The target is an archaeal uridylate kinase, possibly a single domain of it: MITVLSVGGSLINKENGIDTEFLKGIAKILKADDRQFGIVTGGGWTARQTANSVRAKGGSEFEADEEAIKETWKNAKLLVDALRAAKINVYPKVAKDFTEAGNAAKPGKYKIVVMGGTIPGITTDTDSVLLAEKLGAKRLINISNVDAIYDSNPKTNPNARKFDRMTYDELIALANSSDKRTAGTNFVFDMLACKLAARSKIELFFIGGQEANVLNEIKNAIEGTRIKGTVVGEANYNQTPEASS

The starting binder is a 124-residue nanobody: QVQLQESGGGLVQAGGSLRLSCTVSGRTSDIYALGWFRQAAGKGREFVAAMNANIPVTYHTDSVKGRFTISKDSAKNTMYLQMNSLKPEDTAVYYCAHIRTGFGYGRVDAYDNWGQGTQVTVSS

Folding the sequences together gives this model.
């Protein structure tokens, strides 16, 4: 069974530099696990700065994305290098597209394949769901600045309620409400990623990258055990309690 | 604690309509979702419909889709089940209940508190 990780670039590339301890920690967890993995990395600090520079010079959002995508590839390379240093059987390049990633993940090839962003206009979260579909993964673990999904923005509403579990329909409805500027939610998983995860029934684990125990939370999500963040999956209308997954 | 009280049941001819109400009181901030179940004589509780308390998502069991509509009035802390085109097989005690955390909308064991029930009888 293949599991996909979406690793927010801010966990790797921070304002004060590269978080090498996070890279070593995730490599240790993945080495100890027998599963195959696909991983997509985001852009982080440098991607944000690069995109802002393009905009300041009058570049389009498409051009800003083109440059930010290159920063995601640098973060992906850092992760590949950390995995190789840990002696993991990782595809030794950043896979440029889903065909390359799929070929690298064929049985008997590589334990881990790593990607960055692919095309302007979509997020690395969307890339990670597409990778999960390509590899036949049933679980996607999203590690980002968002520690969980809430009913409203916890930065502006101290009574915002955390969701431990949600259905795909609830996730999509919440994303749609945020787009209408009515919900005030702290929600960053984009609508396309939500809909793709729903169509392929990919179980989503949302973990906050700033949690003190982030590496342990990643391990728990890989194992499918309890996490502090949000789990998104199918609503189970017709199953008995013992048959629920 | 959350407390739930159903009303609006009664006797109706086949093809008729009823609207059930579920008035919710207590710690309403603890409500993730609200649901309707029904229990015919000699049977277990069966899922009918549910809605999220804060997100505009509803669910209906297949046998009631297109006939029953779940809704709420947040100002009155009241959930409704509008039942149209009623059939004798809809005869049951109808219960409302709530969930504190999402998952398992159709499972009895997922619901934390229940109302006392209201009888709906559909004559042929």
């Amino acid at each position: 069974m293949i599991t996909v990780l979406s690793v927010g670039g801010s966990l790797i590339n921070k304002e004060n530099g590269i978080d090498t301890e996070f890279l070593k920690g995730i490599a240790k967890i993945l080495k100890a696990d027998d599963r195959q993995f696909g991983i997509v990395t985001g852009g982080g600090w440098t991607a944000r700065q690069t995109a802002n520079s393009v905009r300041a010079k009058g570049g389009s959002e498409f051009e800003a994305d083109e440059e930010a995508i290159k920063e995601t590839w640098k973060n992906a390379k850092l992760l590949v290098d950390a995995l190789r240093a840990a002696k993991i059987n990782v595809y030794p390049k950043v896979a440029k597209d889903f065909t390359e990633a799929g070929n690298a993940a064929k049985p008997g090839k590589y334990k881990i394949v790593v990607m960055g962003g692919t095309i302007p206009g979509i997020t690395t979260d969307t890339d990670s769901v597409l990778l999960a579909e390509k590899l036949g993964a049933k679980r996607l673990i999203n590690i980002s600045n968002v520690d969980a999904i809430y009913d409203s923005n916890p930065k502006t509403n101290p009574n915002a309620r955390k969701f431990d579990r949600m259905t795909y329909d609830e996730l999509i409805a919440l994303a749609n409400s945020s787009d209408k500027r009515t919900a005030g939610t702290n929600f960053v998983f984009d609508m396309l990623a939500c809909k793709l995860a729903a169509r392929s029934k990919i179980e989503l684990f949302f973990i906050g990258g700033q949690e003190a125990n982030v590496l342990n939370e990643i391990k728990n999500a890989i194992e499918g055990t309890r996490i502090k963040g949000t789990v998104v999956g199918e609503a189970n209308y017709n199953q008995t309690p013992e048959a629920s997954s | 604690q959350v407390q739930l009280q159903e009303s609006g049941g009664g006797l109706v001819q086949a093809g008729g309509s009823l609207r059930l109400s579920c008035t919710v009181s207590g710690r309403t901030s603890d409500i993730y979702a609200l649901g309707w179940f029904r229990q015919a004589a000699g049977k277990g509780r069966e899922f009918v419909a549910a809605m999220n308390a804060n997100i505009p998502v509803t669910y209906h069991t297949d046998s009631v889709k297109g006939r029953f509509t779940i809704s709420k009035d947040s100002a009155k802390n009241t959930m409704y089940l509008q039942m149209n085109s009623l059939k004798p097989e809809d005869t049951a005690v109808y219960y409302c209940a709530h969930i504190r955390t999402g998952f398992g909308y159709g499972r009895v064991d997922a619901y934390d508190n229940w109302g006392q029930g209201t009888q709906v009888t559909v004559s042929s």

The site on the target combines helical residues D169, E170, A173 and L174, strand residues R165, M166, T167 and G233, and loop residues D151, R161, F163, E234, A235 and N238. Numbering runs sequentially along each chain, without an antibody scheme. Every structure and binding outcome here is computed, not measured. Each trial edits the incumbent, the best design so far. That is initially the starting nanobody, which cannot be placed reliably on the target.

Trial 1 is G106F, which adds an aromatic ring to the binder's CDR3. With no dependable pose, G106 has no contacts to assign. Affinity is expected to stay about the same. The variant's placement is just as uncertain, so nothing shows the ring finding a partner, and the edit is set aside.

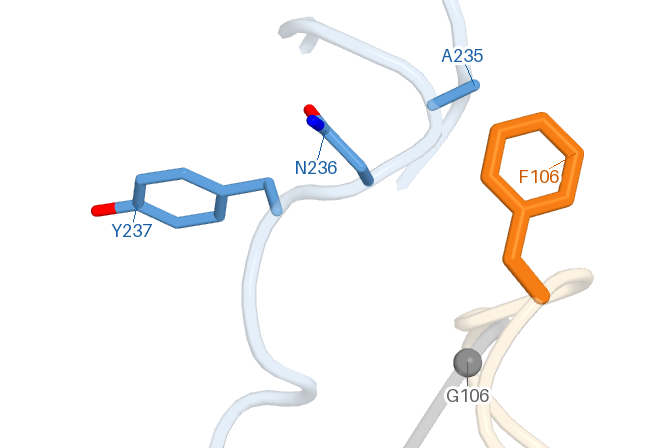
G106F near target A235, N236 and Y237, with the old side chain in gray, the new one in orange and target residues in blue. Dashes in these pictures mark polar contacts in a single prediction; the text follows the consensus of the predictions, so the two can differ.

Trial 2, N52G, removes an amide side chain from CDR2, again with no known contacts. The edit is expected to reduce affinity and is dropped. The pose remains unresolved. Glycine may loosen the loop, but there are no contacts to confirm this.

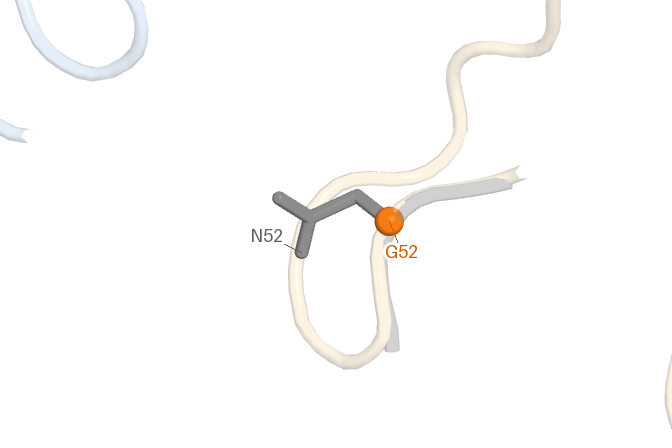
N52G, with the old binder laid onto the new pose and no target residue close enough to draw.

Trial 3, N52R, replaces the same asparagine with a long, positively charged side chain. Reduced affinity is expected here too, and N52 stays. No reliable pose emerges. Since both shrinking and enlarging the residue cost something, the compact polar amide may itself be what suits this position.

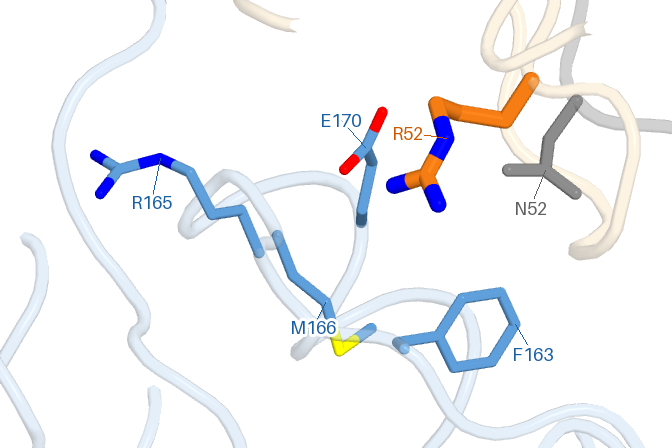
N52R with target F163, R165, M166 and E170.

Trial 4, R100A, trims a CDR3 arginine whose contacts are likewise undefined. This is expected to enhance affinity, and the variant becomes the incumbent. It has a discernible pose, in which A100 just grazes target R161. So light a contact is unlikely to explain the gain. More plausibly, the arginine's bulk and positive charge were unwelcome beside another arginine.

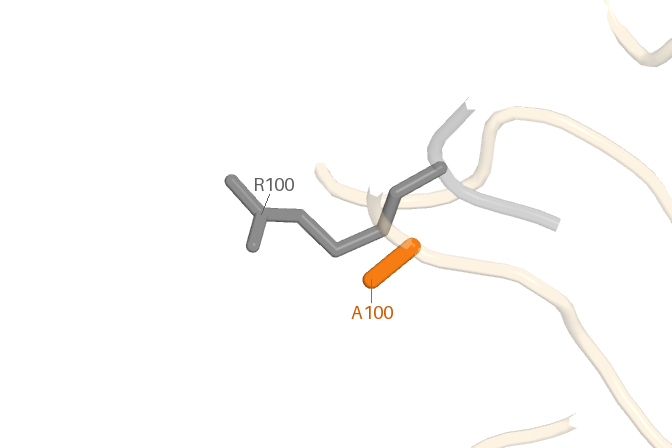
R100A, with no target residue near enough to be shown.

Trial 5 is Y32H in CDR1. The incumbent's Y32 packs against target R161 and F163 and hydrogen-bonds to the backbone of R165. The swap is expected to reduce affinity sharply and is discarded. The binder no longer settles into a clear pose. Histidine is also aromatic, but probably too short to cover that surface and reach the backbone as the tyrosine hydroxyl can.

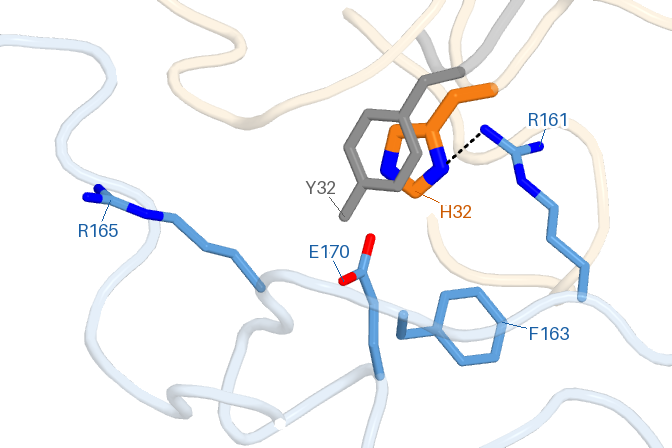
Y32H with target R161, F163, R165 and E170.

Trial 6, G106D, puts an acid where the binder's glycine brushes target N236, Y237 and Q239. A large reduction in affinity is expected, so G106 remains. The pose becomes uncertain. Negative charge may be costly near this partly acidic surface. Bulk alone is a less convincing cause, since phenylalanine made little difference here, although in a design that had no pose to lose.

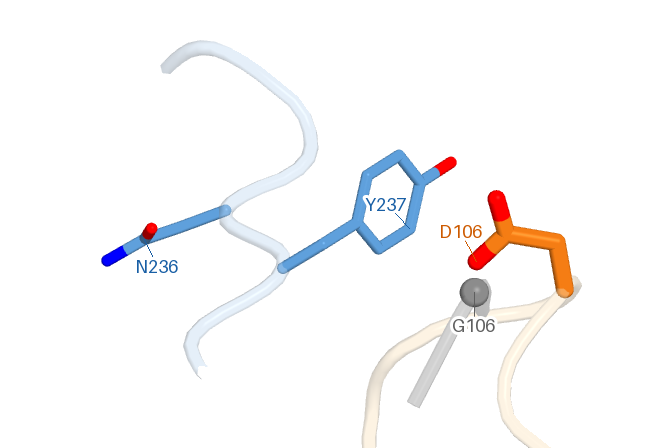
G106D beside target N236 and Y237.

Trial 7 is R107T, at a CDR3 arginine that only skims target N236 and Q239. The edit is expected to leave affinity essentially unchanged and is not carried forward. T107 forms a hydrogen bond to target N238. At the edge of the site, such a bond may be worth little more than the bonds to water it replaces.

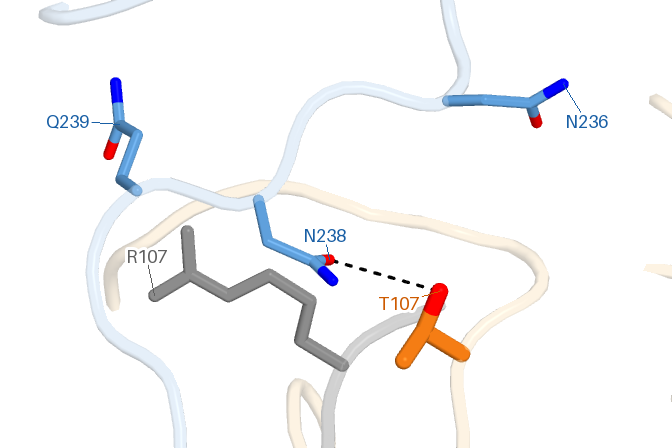
R107T with target N236, N238 and Q239.

Trial 8, Y59N, changes a CDR2 tyrosine that hydrogen-bonds to target T167 and E170 and packs against T167, A235 and Y237. Affinity is expected to fall steeply, and the tyrosine is retained. The variant has no trustworthy placement. Asparagine can make hydrogen bonds, but likely cannot reach the same partners or replace the ring's broad surface.

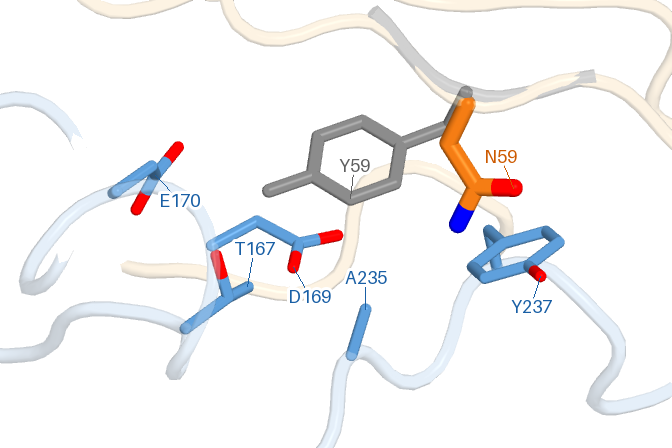
Y59N laid onto the earlier design's pose, with target T167, D169, E170, A235 and Y237.

Trial 9, I55V, takes one carbon from a CDR2 side chain resting on target F163 and E170. No appreciable change in affinity is expected, so the incumbent stands. V55 keeps the E170 contact but loses F163, which binder N54 now packs against, while binder Y59 loses its packing on target A235. The neighboring asparagine may be compensating for the shorter side chain.

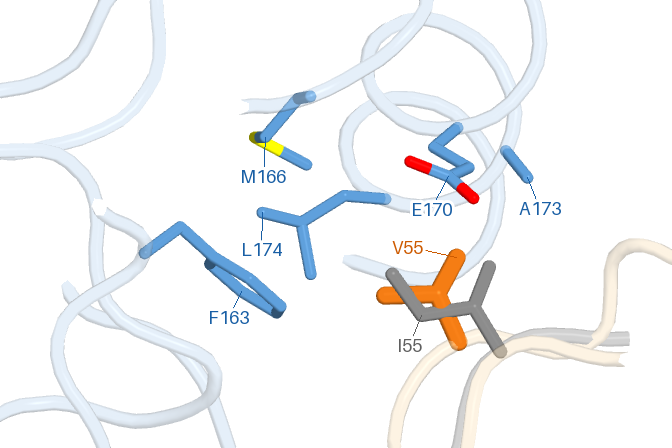
I55V with target F163, M166, E170, A173 and L174.

Trial 10 is V57Q, also in CDR2, where the valine lies against target D169 and E170. This edit is expected to reduce affinity greatly and is rejected. A well-defined pose is lost. Although a polar amide might seem a good match for two acids, the valine probably fits against their carbon portions, in a space that suits a longer, more flexible side chain poorly.

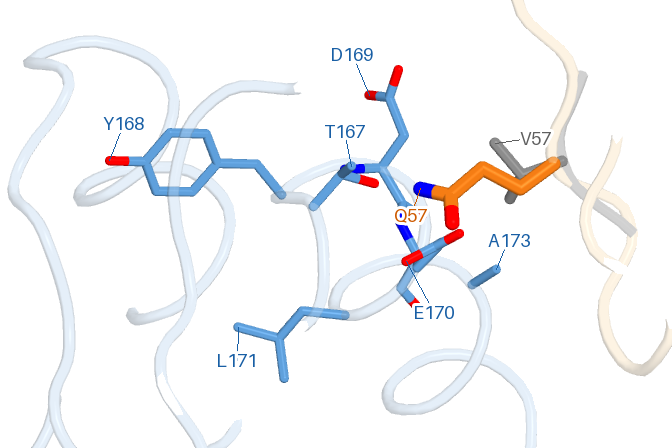
V57Q laid onto the earlier design's pose, with target residues including T167, D169, E170 and A173.

Trial 11, A33Y, enlarges a CDR1 residue that has no persistent contact with the target. Enhanced affinity is expected, and the edit joins R100A in the incumbent. Y33 both packs against target E170 and hydrogen-bonds to it. Elsewhere, binder N54 gains a hydrogen bond to target R161 and packing on F163, and binder Y105 meets target A235. Binder Y59 gives up its packing on T167, A235 and Y237. The new tyrosine probably helps by reaching a glutamate that alanine could not, though the surrounding rearrangement may contribute.

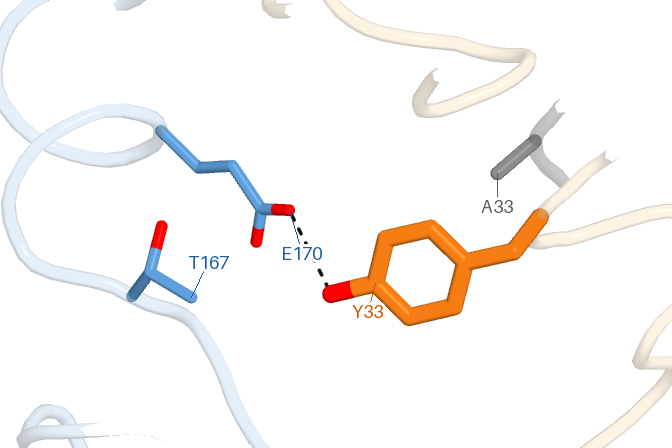
A33Y with target T167 and E170.

Trial 12, D109S, removes a negative charge from a CDR3 position with no lasting target contact. Expected affinity holds about level, and D109 is left in place. Serine does not engage the target either, which suggests that this charge matters little to the interface.

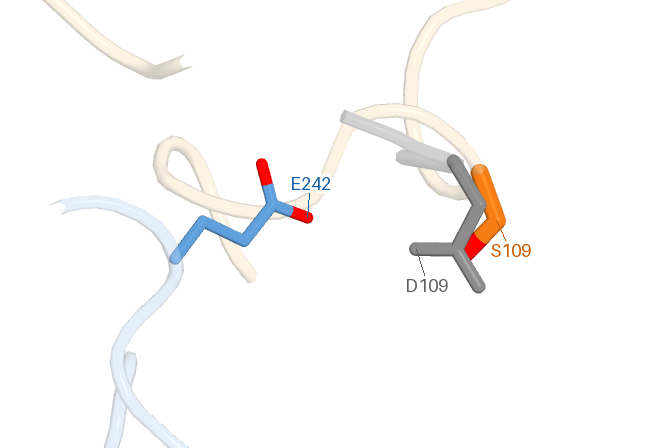
D109S with target E242.

Trial 13, S29T, adds a methyl group to a CDR1 serine in glancing contact with target R161. The variant is expected to bind about as well as the incumbent and is not adopted. T29 touches R161 just as lightly. The pose shifts and binder Y105 picks up packing on target Y237, apparently without net benefit.

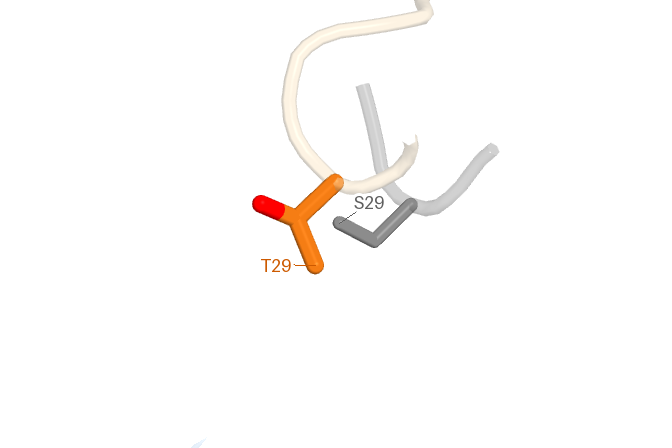
S29T, with no target residue within drawing range.

Trial 14 is F103I. This CDR3 phenylalanine packs against target R165, M166, T167, E234 and A235. The edit is expected to enhance affinity greatly, and the incumbent takes it on. I103 loses E234 and keeps the other partners, so added contacts do not explain the gain. A compact, branched side chain may sit against the target's strand more comfortably than a wide, flat ring.

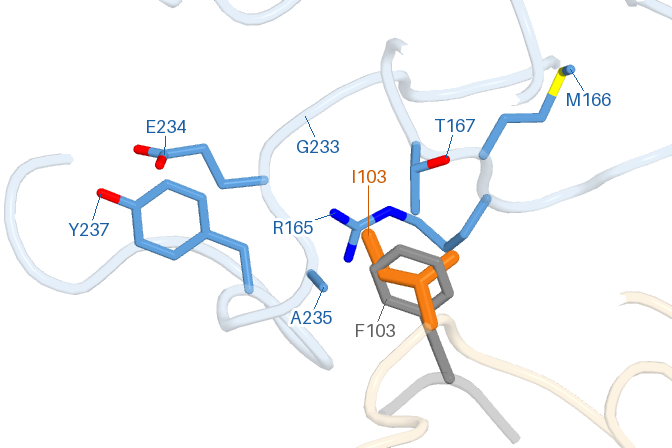
F103I with target residues including R165, M166, T167, E234 and A235.

Trial 15, T101S, removes a methyl group from a CDR3 threonine that makes no consistent target contact. Little or no effect on affinity is expected, and T101 stays. S101 also remains unengaged, so the methyl seems unimportant for recognition.

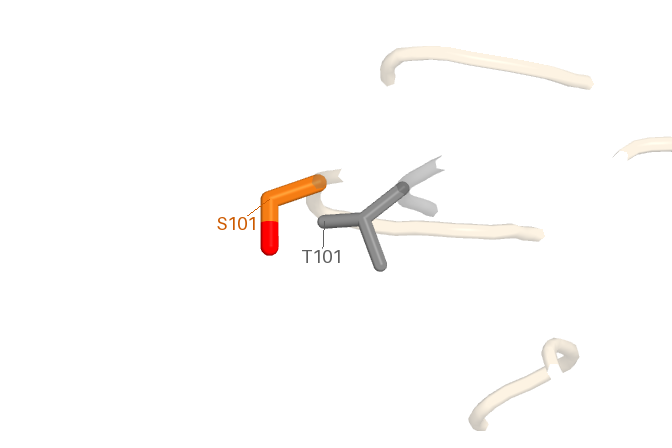
T101S, with no target residue close enough to appear.

The best design overall carries A33Y, R100A and F103I. Its interface is predicted with confidence, and it is expected to bind far more strongly than the starting nanobody.

Its sequence is: QVQLQESGGGLVQAGGSLRLSCTVSGRTSDIYYLGWFRQAAGKGREFVAAMNANIPVTYHTDSVKGRFTISKDSAKNTMYLQMNSLKPEDTAVYYCAHIATGIGYGRVDAYDNWGQGTQVTVSS

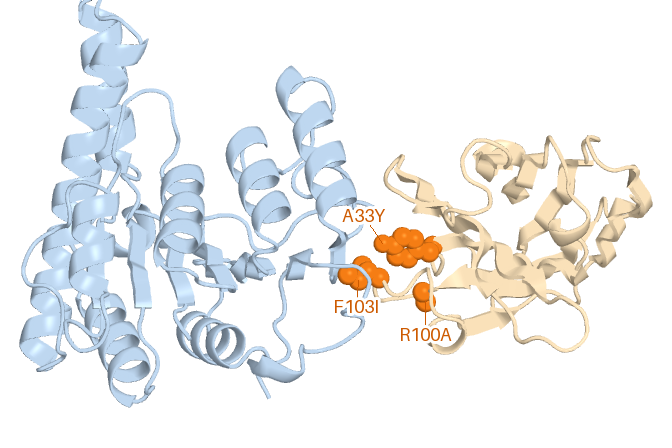
The final complex, with the target in pale blue, the binder in pale orange and the side chains that differ from the start as orange spheres.

The predictions favor a binder that surrounds target E170 with neutral hydrogen-bonding groups and close packing. Binder Y33, N52 and Y59 supply the hydrogen bonds, with Y59 also bonding to target T167. Short, branched hydrophobic residues complete this patch: isoleucine or valine at binder position 55, and valine at 57.

At target R161 and F163, the models prefer a tyrosine at binder position 32, which covers both and reaches the backbone of R165. Binder N54 also engages both, and the backbones of binder I31 and A100 hydrogen-bond to R161, with alanine preferred to arginine at 100. Against target R165, M166, T167 and A235, isoleucine at binder position 103 is strongly favored over phenylalanine, while binder Y105 adds packing on A235.

The predictions argue against shortening the tyrosines at binder positions 32 and 59, replacing N52 with glycine or arginine, and placing glutamine at 57 or aspartate at 106. The edits tried at 29, 101, 107 and 109 make little difference, which suggests that fit at the center of this site matters more than extra contacts at its edge.